# Designing a minibinder for Cupin, mutation by mutation

The target, Cupin: MAETSGTGLPRILADTSVLAQTHDAAASGAVFRLTMDPRDLDANVIALPAGGTIEDHVGPDLDVLLHIVSGGGVLSTDGGDVRLSPGKLVWLPRRSRRAFAAGPDGLSYLSVHGRKPGLGLSQRPGP

The starting 64-residue minibinder: MKRIYFSAWDARQLRRFYQFFVSTKNPALRAQYARMFRRALEALRSGDARELRDVIEQFLALMA

A model of the two together, with the target as the first chain:
Amino acid sequence: MAETSGTGLPRILADTSVLAQTHDAAASGAVFRLTMDPRDLDANVIALPAGGTIEDHVGPDLDVLLHIVSGGGVLSTDGGDVRLSPGKLVWLPRRSRRAFAAGPDGLSYLSVHGRKPGLGLSQRPGP
Amino acid sequence: MKRIYFSAWDARQLRRFYQFFVSTKNPALRAQYARMFRRALEALRSGDARELRDVIEQFLALMA
Repeated sequence: MAETSGTGLPRILADTSVLAQTHDAAASGAVFRLTMDPRDLDANVIALPAGGTIEDHVGPDLDVLLHIVSGGGVLSTDGGDVRLSPGKLVWLPRRSRRAFAAGPDGLSYLSVHGRKPGLGLSQRPGP
Repeated sequence: MKRIYFSAWDARQLRRFYQFFVSTKNPALRAQYARMFRRALEALRSGDARELRDVIEQFLALMA
């Protein structure tokens, strides 16, 4: 039967306009994450509810590209604040400081970067 | 009892997550982080490395 996922074939993974519309306003986080193996990229859709924030932090040792999908807000950087609105492409250099504050309509964006080191978690049988 | 092997890098990511959880003042965000953190604690207790990886990766996606 057609259990073959097509992981080796081009395919649609998601519709970001639908993800942005169906996101629960009370929840924030990754509403989509790229997960197939092997892959060279990580990509995530992040959604913040109205007034939601991602607190100030230093980003990974990888350059990150954002595409703003819906809503709006403010990106705070060492170079100042940047107003976010749908359609914007945003460059986040590796190890740059940033914080996000969603506006009254929330904020969602696609985040893409090279693949980070994988987690080394594993299970072992107990004694 | 199953155990989960942690690298130093793995442990740092979980500590970063905890620090964001305890420091955030937004109630909705705190509630979400609390749910994620409870998932992480249950995964640790049950030795479920896949579930723990999923929670940490969700945090890392948020912090990209």

The site has two main parts. One is Cupin's C-terminal stretch, where L119 and L121 offer hydrophobic side chains and S122 and R124 offer backbone hydrogen bonds to the binder's N-terminal segment. The other is a surface of strands and loops, including Cupin's R33, N44, H57 and R98, which meets the binder's third helix and C-terminus.

All structures and outcomes here are computed, not measured, so real binding may differ. Each mutant is built on and compared with the best design so far, called the working design. Residues belong to the binder unless marked as the target's or Cupin's.

## Mutant 1

Is Y5D + A49V + A64L predicted to make a better binder?

Result: No, it is about the same, so the starting design stays. D5 keeps its strand's backbone hydrogen bond and adds a salt bridge to target R124, while the terminal L64 reaches target V64 and H113. V49 trades target L121 and S122 for Q123, which may offset those gains.

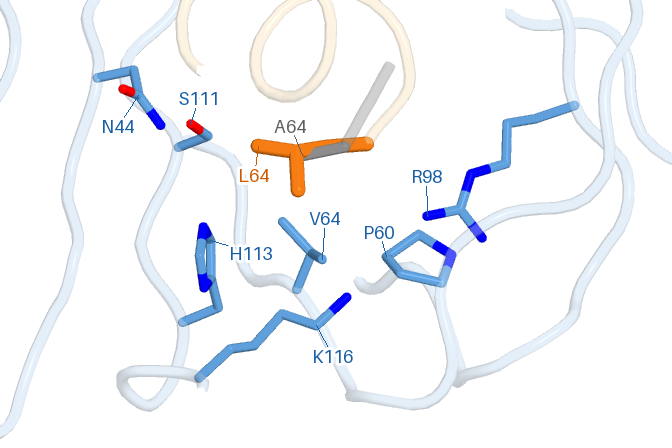
A64L near target V64, R98 and H113, with the old side chain gray, the new one orange and target residues blue. The close-ups each come from a single predicted structure, whose polar contacts are dashed; the description keeps to bonds found in a majority of the models.

## Mutant 2

Is K2E + R3D + F20W + L62Q expected to bind more tightly than the working design?

Result: No, predicted binding is weaker, and the mutant is dropped. No reliable binding arrangement emerges, so its contacts are unknown. L62 had rested against target G29 and I46, a patch that polar glutamine may suit poorly, but any of the mutations could be responsible.

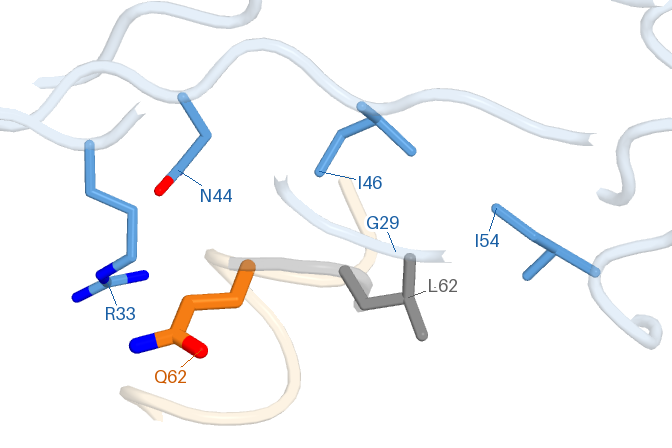
L62Q beside target G29, I46 and I54.

## Mutant 3

True or false: A64S is predicted to favor binding.

Result: False; modelled binding is essentially unaffected, and alanine stays. Both residues hydrogen-bond to target R98 through the backbone, and serine's hydroxyl adds no new contact. Elsewhere, W9 slips off target L119.

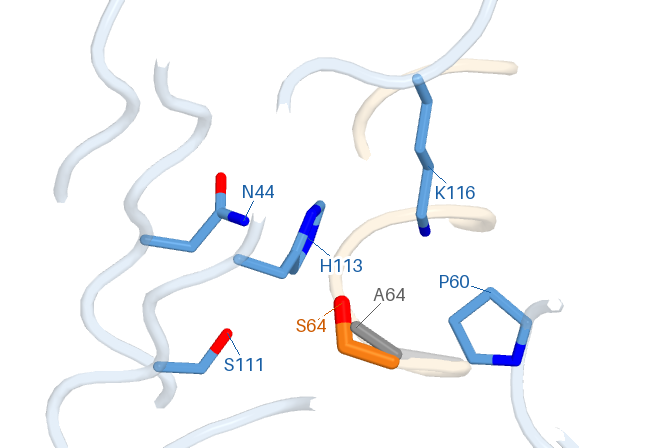
A64S among target P60, S111 and H113.

## Mutant 4

Would one expect K2L + A28E + A49K + L60F to bind less well?

Result: No, comparable binding is expected, and the working design is unchanged. F60 in helix 3 reaches target P60 and H113, but K49 gives up alanine's contacts, and I4 and F6 leave target L121. Gains in one part of the site may cancel losses in the other.

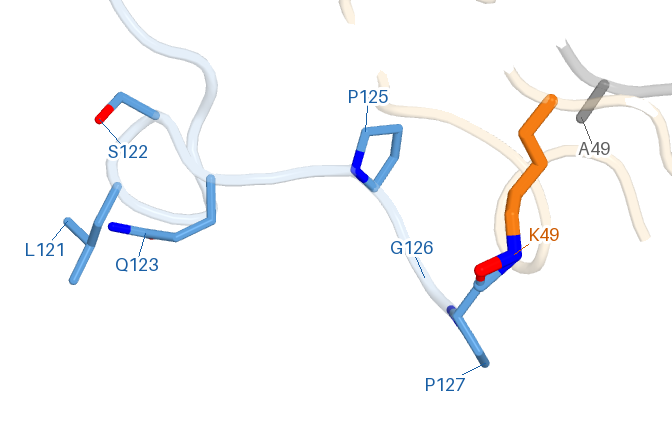
A49K alongside target L121, S122 and Q123.

## Mutant 5

How is E57Y predicted to fare against the working design?

Result: About equally, so glutamate stays. Tyrosine replaces the salt bridge to target R33 with side-chain packing and hydrogen-bonds to the backbone of target L119, while L62 loses target I46. This salt bridge appears replaceable.

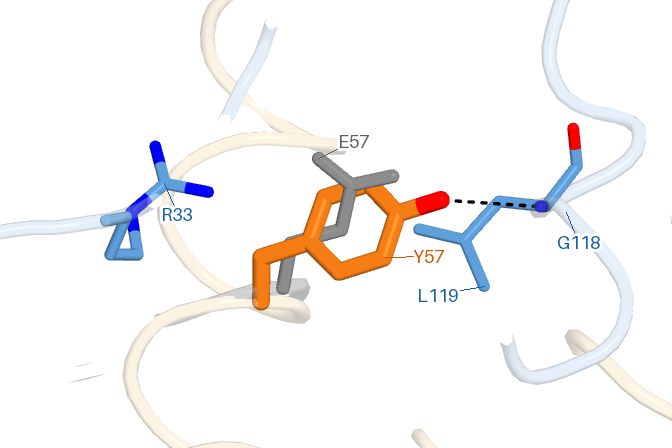
E57Y with target R33, G118 and L119.

## Mutant 6

Does I4V + S7D + A64L improve predicted binding?

Result: Yes, and it becomes the working design. L64 extends beyond alanine's reach to target V64 and H113, and its backbone bonds to target H57 as well as R98. V4 keeps the contact with target L121, while D7 only grazes target L119 and G120. Leucine plausibly buries more surface, but it made the same contacts in mutant 1 without a net gain, so the credit belongs to the combination.

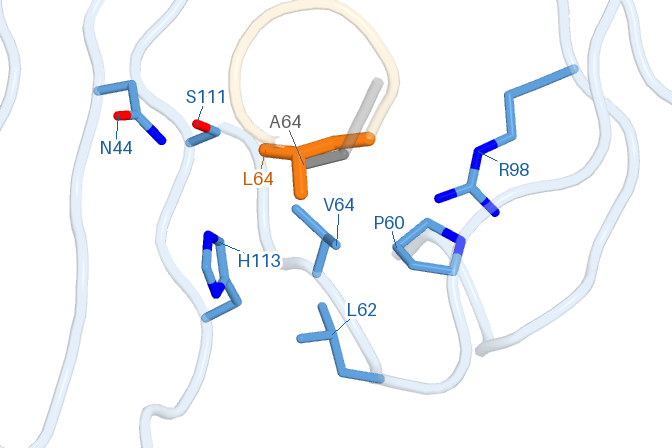
A64L surrounded by target P60, V64, R98 and H113.

## Mutant 7

Is D7K + R16K + Y33K + M63F expected to bind Cupin more tightly?

Result: No, computed binding is weaker, and the set is discarded. In helix 1, K16 loses arginine's hydrogen bond to the target V58 backbone and its contact with target P60. F63 adds target I54, but the binder shifts. Lysine preserves arginine's charge without its reach or flat guanidinium group, which may matter here.

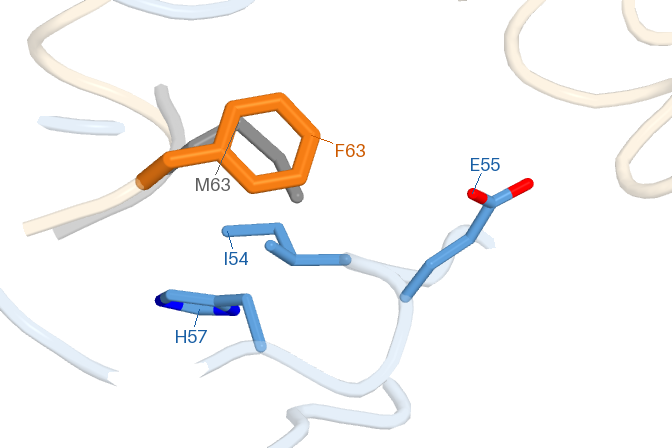
M63F next to target I54, E55 and H57.

## Mutant 8

True or false: F6M + L29M + A49V would favor modelled binding.

Result: True, and all three carry forward. The binder repositions, and M29 in helix 2 lies along target L48, P49, G52 and T53, whereas leucine met target E55. Flexible, nonpolar methionine may fit that surface well. M6 and V49 lose contact with target L121, so M29 is the likeliest contributor, though it is not tested alone.

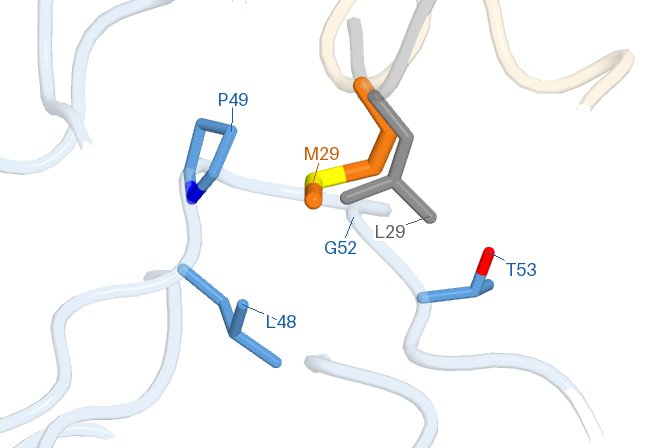
L29M by target L48, P49, G52 and T53, with the old binder overlaid on the new pose.

## Mutant 9

Is D10A expected to bind less well than the working design?

Result: No, better binding is predicted, and A10 joins the working design. Aspartate at this helix 1 position had no stable partner, whereas alanine nestles against target L119 and L121. Removing a charge beside these leucines probably lets the surfaces close up. Consistent with that, D7 gains a backbone hydrogen bond with target G120, and V49 meets target L121.

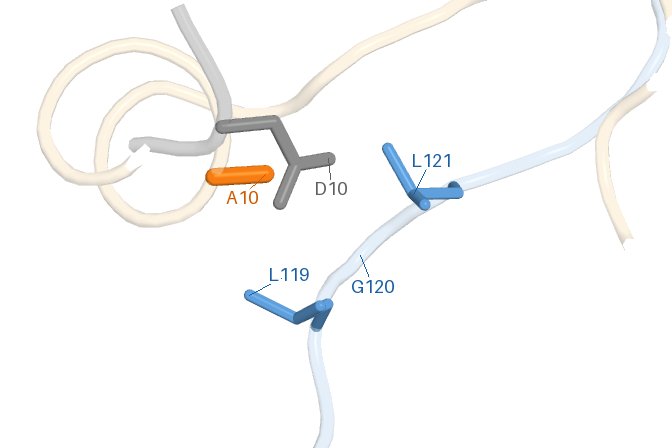
D10A facing target L119, G120 and L121.

## Mutant 10

How does M6K + D7P + A61N fare in the prediction?

Result: Far worse, so it is set aside. K6 loses target L121, which M6 had regained, and P7 loses the backbone bond to target G120. Proline has no amide hydrogen to donate and lysine is a poor partner for leucine, so either could loosen the strand. The binder shifts and neighboring backbone bonds break, although N61 gains a hydrogen bond to target N44.

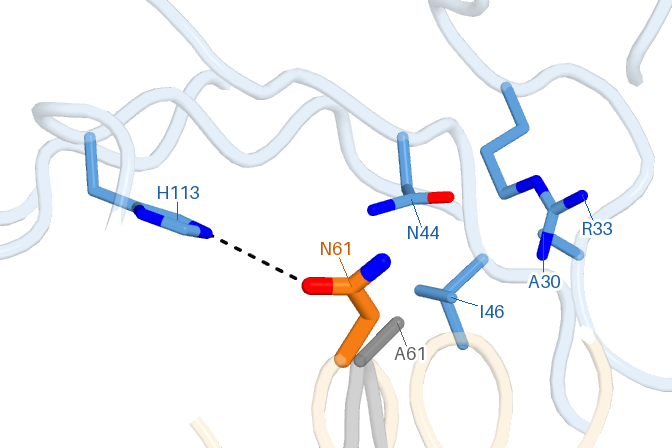
A61N near target R33, N44 and I46.

## Mutant 11

Is D7S + R53Q + M63Q predicted to make a better binder?

Result: No, a worse one, and nothing is kept. Q53 in helix 3 lacks arginine's hydrogen bonds to the backbone of target L119 and L121, and S7 swaps backbone pairing with target G120 for a bond to target L119. Q63 preserves the contacts with target H57, so the cost probably lies along Cupin's C-terminal stretch.

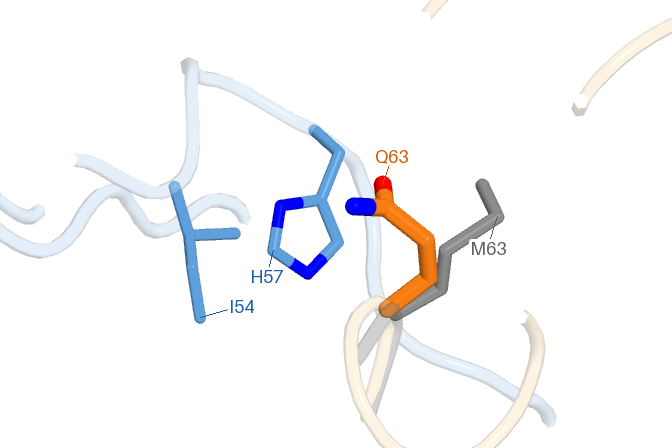
M63Q beside target I54 and H57.

## Mutant 12

Is tighter binding expected from E57K + Q58M + F59Y + L64F?

Result: No, predicted binding is weaker, and the working design stands. E57K removes a salt bridge with target K116 and puts a positive charge near target R39. That repulsion may outweigh the broader contact of F64, which adds target P60, L62 and K116. M58 and Y59 have little or no contact with Cupin.

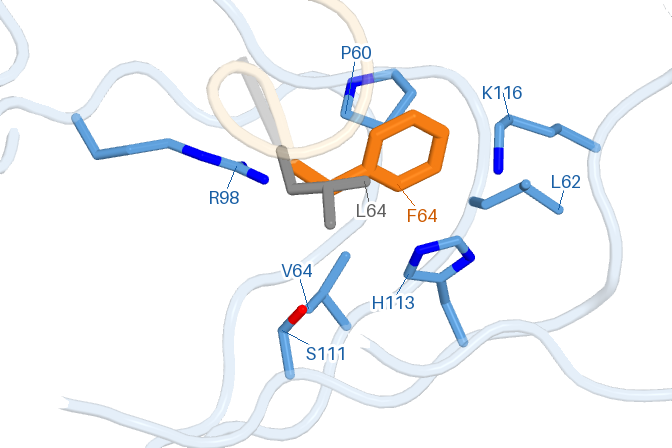
L64F among target P60, L62, V64, H113 and K116.

## Mutant 13

True or false: K25P + V49I + R53T + L64H is predicted to favor binding.

Result: False; it strongly disfavors predicted binding and is dropped. T53, like glutamine earlier, lacks arginine's bonds to the target backbone, and P25 loses a backbone bond to target E55. H64 hydrogen-bonds to target H113 but leaves target V64. I49 keeps valine's contacts, making it the least likely culprit.

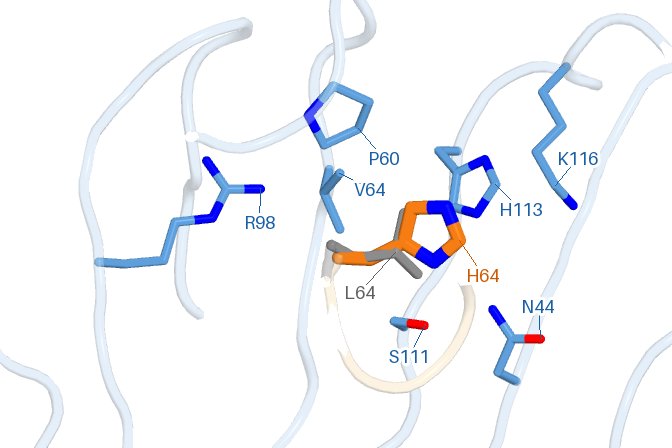
L64H with target P60, V64, R98 and H113.

## Mutant 14

Would one expect Y5T + A10F + M36Q + L64T to bind less well?

Result: Yes, it is expected to bind more weakly, so it is not adopted. F10 loses target L119 and L121, the binder shifts, and backbone pairing at positions 3, 5 and 7 disappears. Phenylalanine may be too bulky for alanine's niche. T64 gains a hydrogen bond to target S111 but gives up target V64.

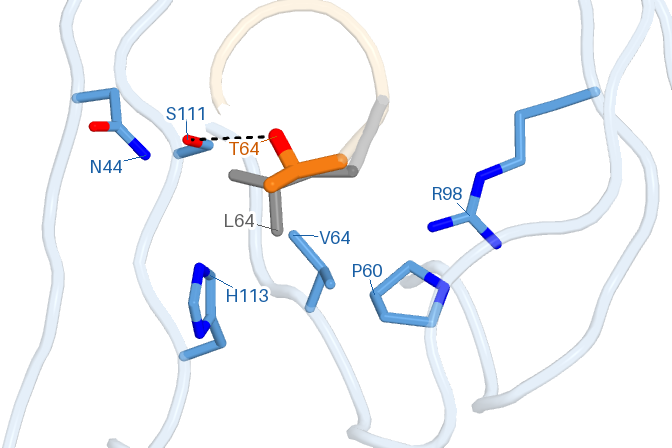
L64T near target V64, S111 and H113.

## Mutant 15

How is L52N + Q58H + L64Q predicted to fare?

Result: Far worse, leaving the working design in place. The binder cannot be placed on Cupin with any certainty. L52 had touched target L121, and L64 target V64 and H113, so turning both into polar amides plausibly removes a hydrophobic anchor from each part of the site.

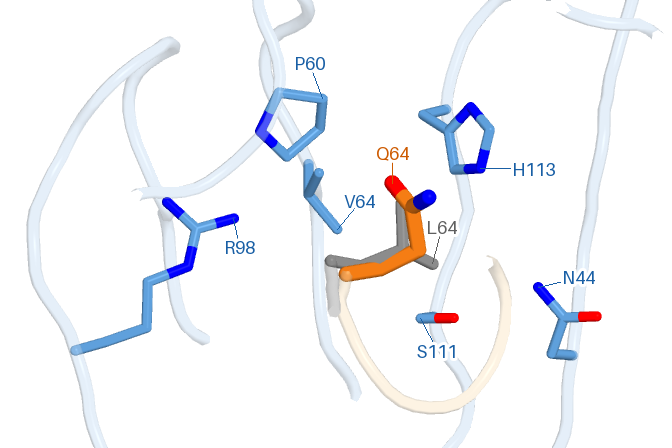
L64Q beside target V64, R98 and H113.

## Mutant 16

Does W9F + D54M + L62A + M63F improve computed binding?

Result: No, it worsens it, and the mutant is discarded. M54 cannot keep aspartate's salt bridge with target R33, and the small A62 only brushes target G29, I46 and I54, which leucine covered. F63 again reaches target I54, apparently without making up the difference. F9 retains target L119.

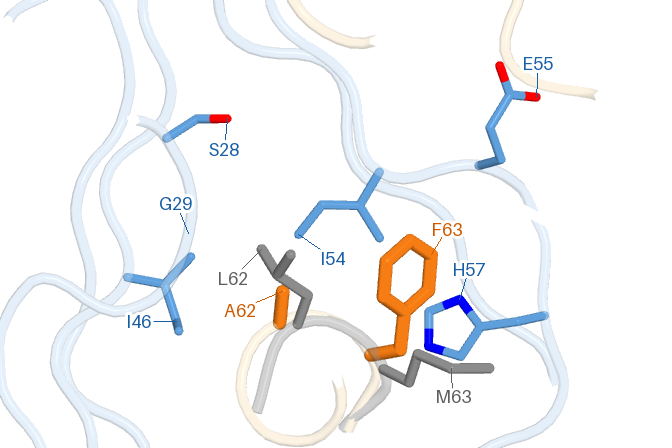
M63F + L62A against target G29, I46, I54 and H57.

## Mutant 17

Is R3Q + W9R + F37Y + Q58S expected to bind more tightly than the working design?

Result: Yes, tighter binding is predicted, and all four carry forward. Where tryptophan leaned on target L119, R9 hydrogen-bonds to the backbone of target P117 and G118. Arginine suits a loop's exposed carbonyls, which may explain the gain. Q3 loses the backbone bond to target R124 in this structure, S58 makes only glancing contact, and Y37 has no steady partner.

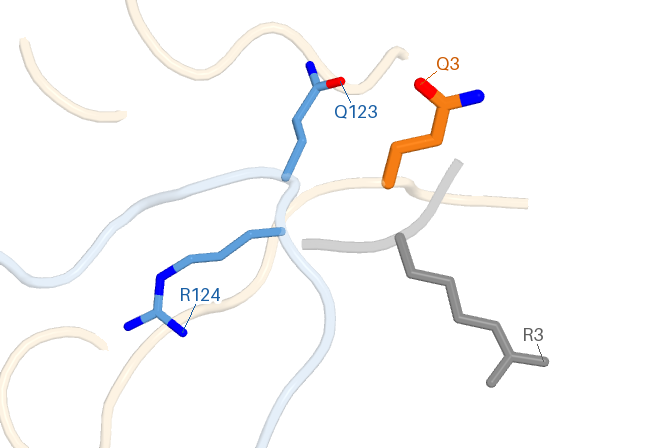
R3Q alongside target Q123 and R124.

## Mutant 18

True or false: Y5D + Q32L + L60M + L62I would favor modelled binding.

Result: True, and this becomes the working design. D5 adds a salt bridge to target R124, L32 spreads over target S28 and G29, and M60 moves from target K116 to the hydrophobic target L119. I62 keeps target G29 and I54, while E57 and S58 engage target R33. Y5D also appeared in the neutral mutant 1, so the benefit may be shared or depend on context.

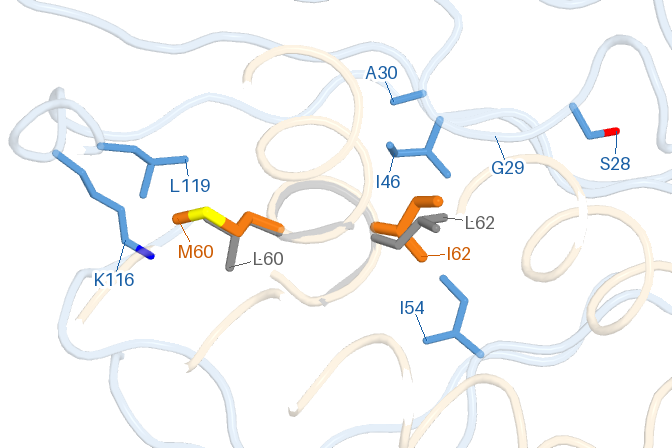
L62I + L60M with target G29, I54, K116 and L119.

## Mutant 19

Is F20K + N26R + G47S expected to bind Cupin less well?

Result: Yes, predicted binding is far weaker, and the mutant is rejected. K20 loses phenylalanine's contact with target E55 and forms no salt bridge in return. R26 loses asparagine's hydrogen bond to the target G51 backbone, perhaps because it is too long. The binder shifts, and D5 comes away from target S122 and R124.

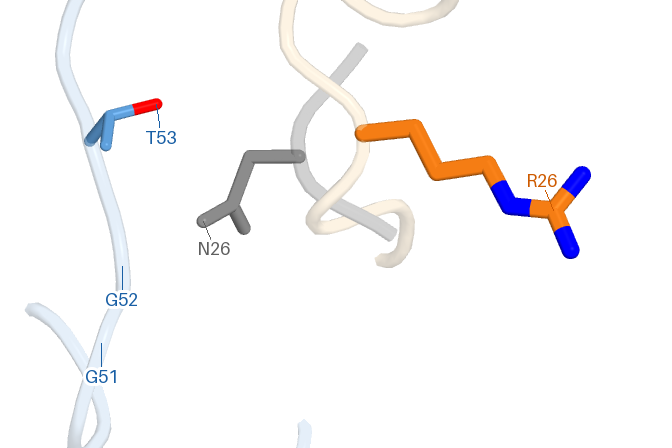
N26R next to target G51, G52 and T53.

## What Cupin wants from a binder

The best design overall is mutant 18, which accumulates the mutations of mutants 6, 8, 9, 17 and 18. It is predicted to bind far better than the start, with a confidently modelled interface.

Its sequence: MKQVDMDARAARQLRRFYQFFVSTKNPAMRALYARMYRRALEALRSGDVRELRDVIESFMAIML

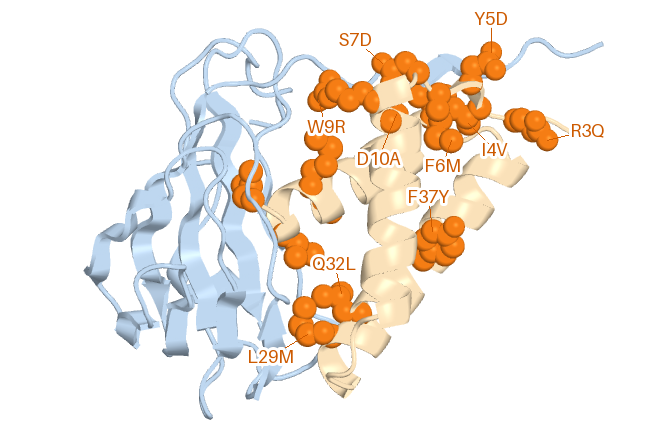
The final complex, with Cupin pale blue, the binder pale orange and side chains that differ from the start as orange spheres.

The predictions favor a close grip on Cupin's C-terminal stretch. In the final design, positions 3, 5 and 7 pair backbone to backbone with target R124, S122 and G120, and the acidic D5 adds a salt bridge. Nonpolar M6, A10, V49, L52, I56 and M60 surround target L119 and L121, while arginines at 9 and 53 bond to the target backbone. A small, uncharged residue at position 10 has the cleanest support, since D10A is the only gain traced to a single mutation.

Across the rest of the site, they favor hydrophobic side chains: F20 against target E55, M29 near target L48, leucine or isoleucine at 62 over target G29 and I54, and L64 against target V64 and H113. Polar contacts complete the fit, with acidic D54 and E57 facing target R33 and the short amide N26 bonding to target G51.

What to avoid is less certain, because it comes from combined mutations. The predictions disfavor proline at 7, bulk at 10, shorter replacements for R53, positive charge at 57, and polar or charged residues in place of the hydrophobic anchors at 6, 20, 52, 62 and 64.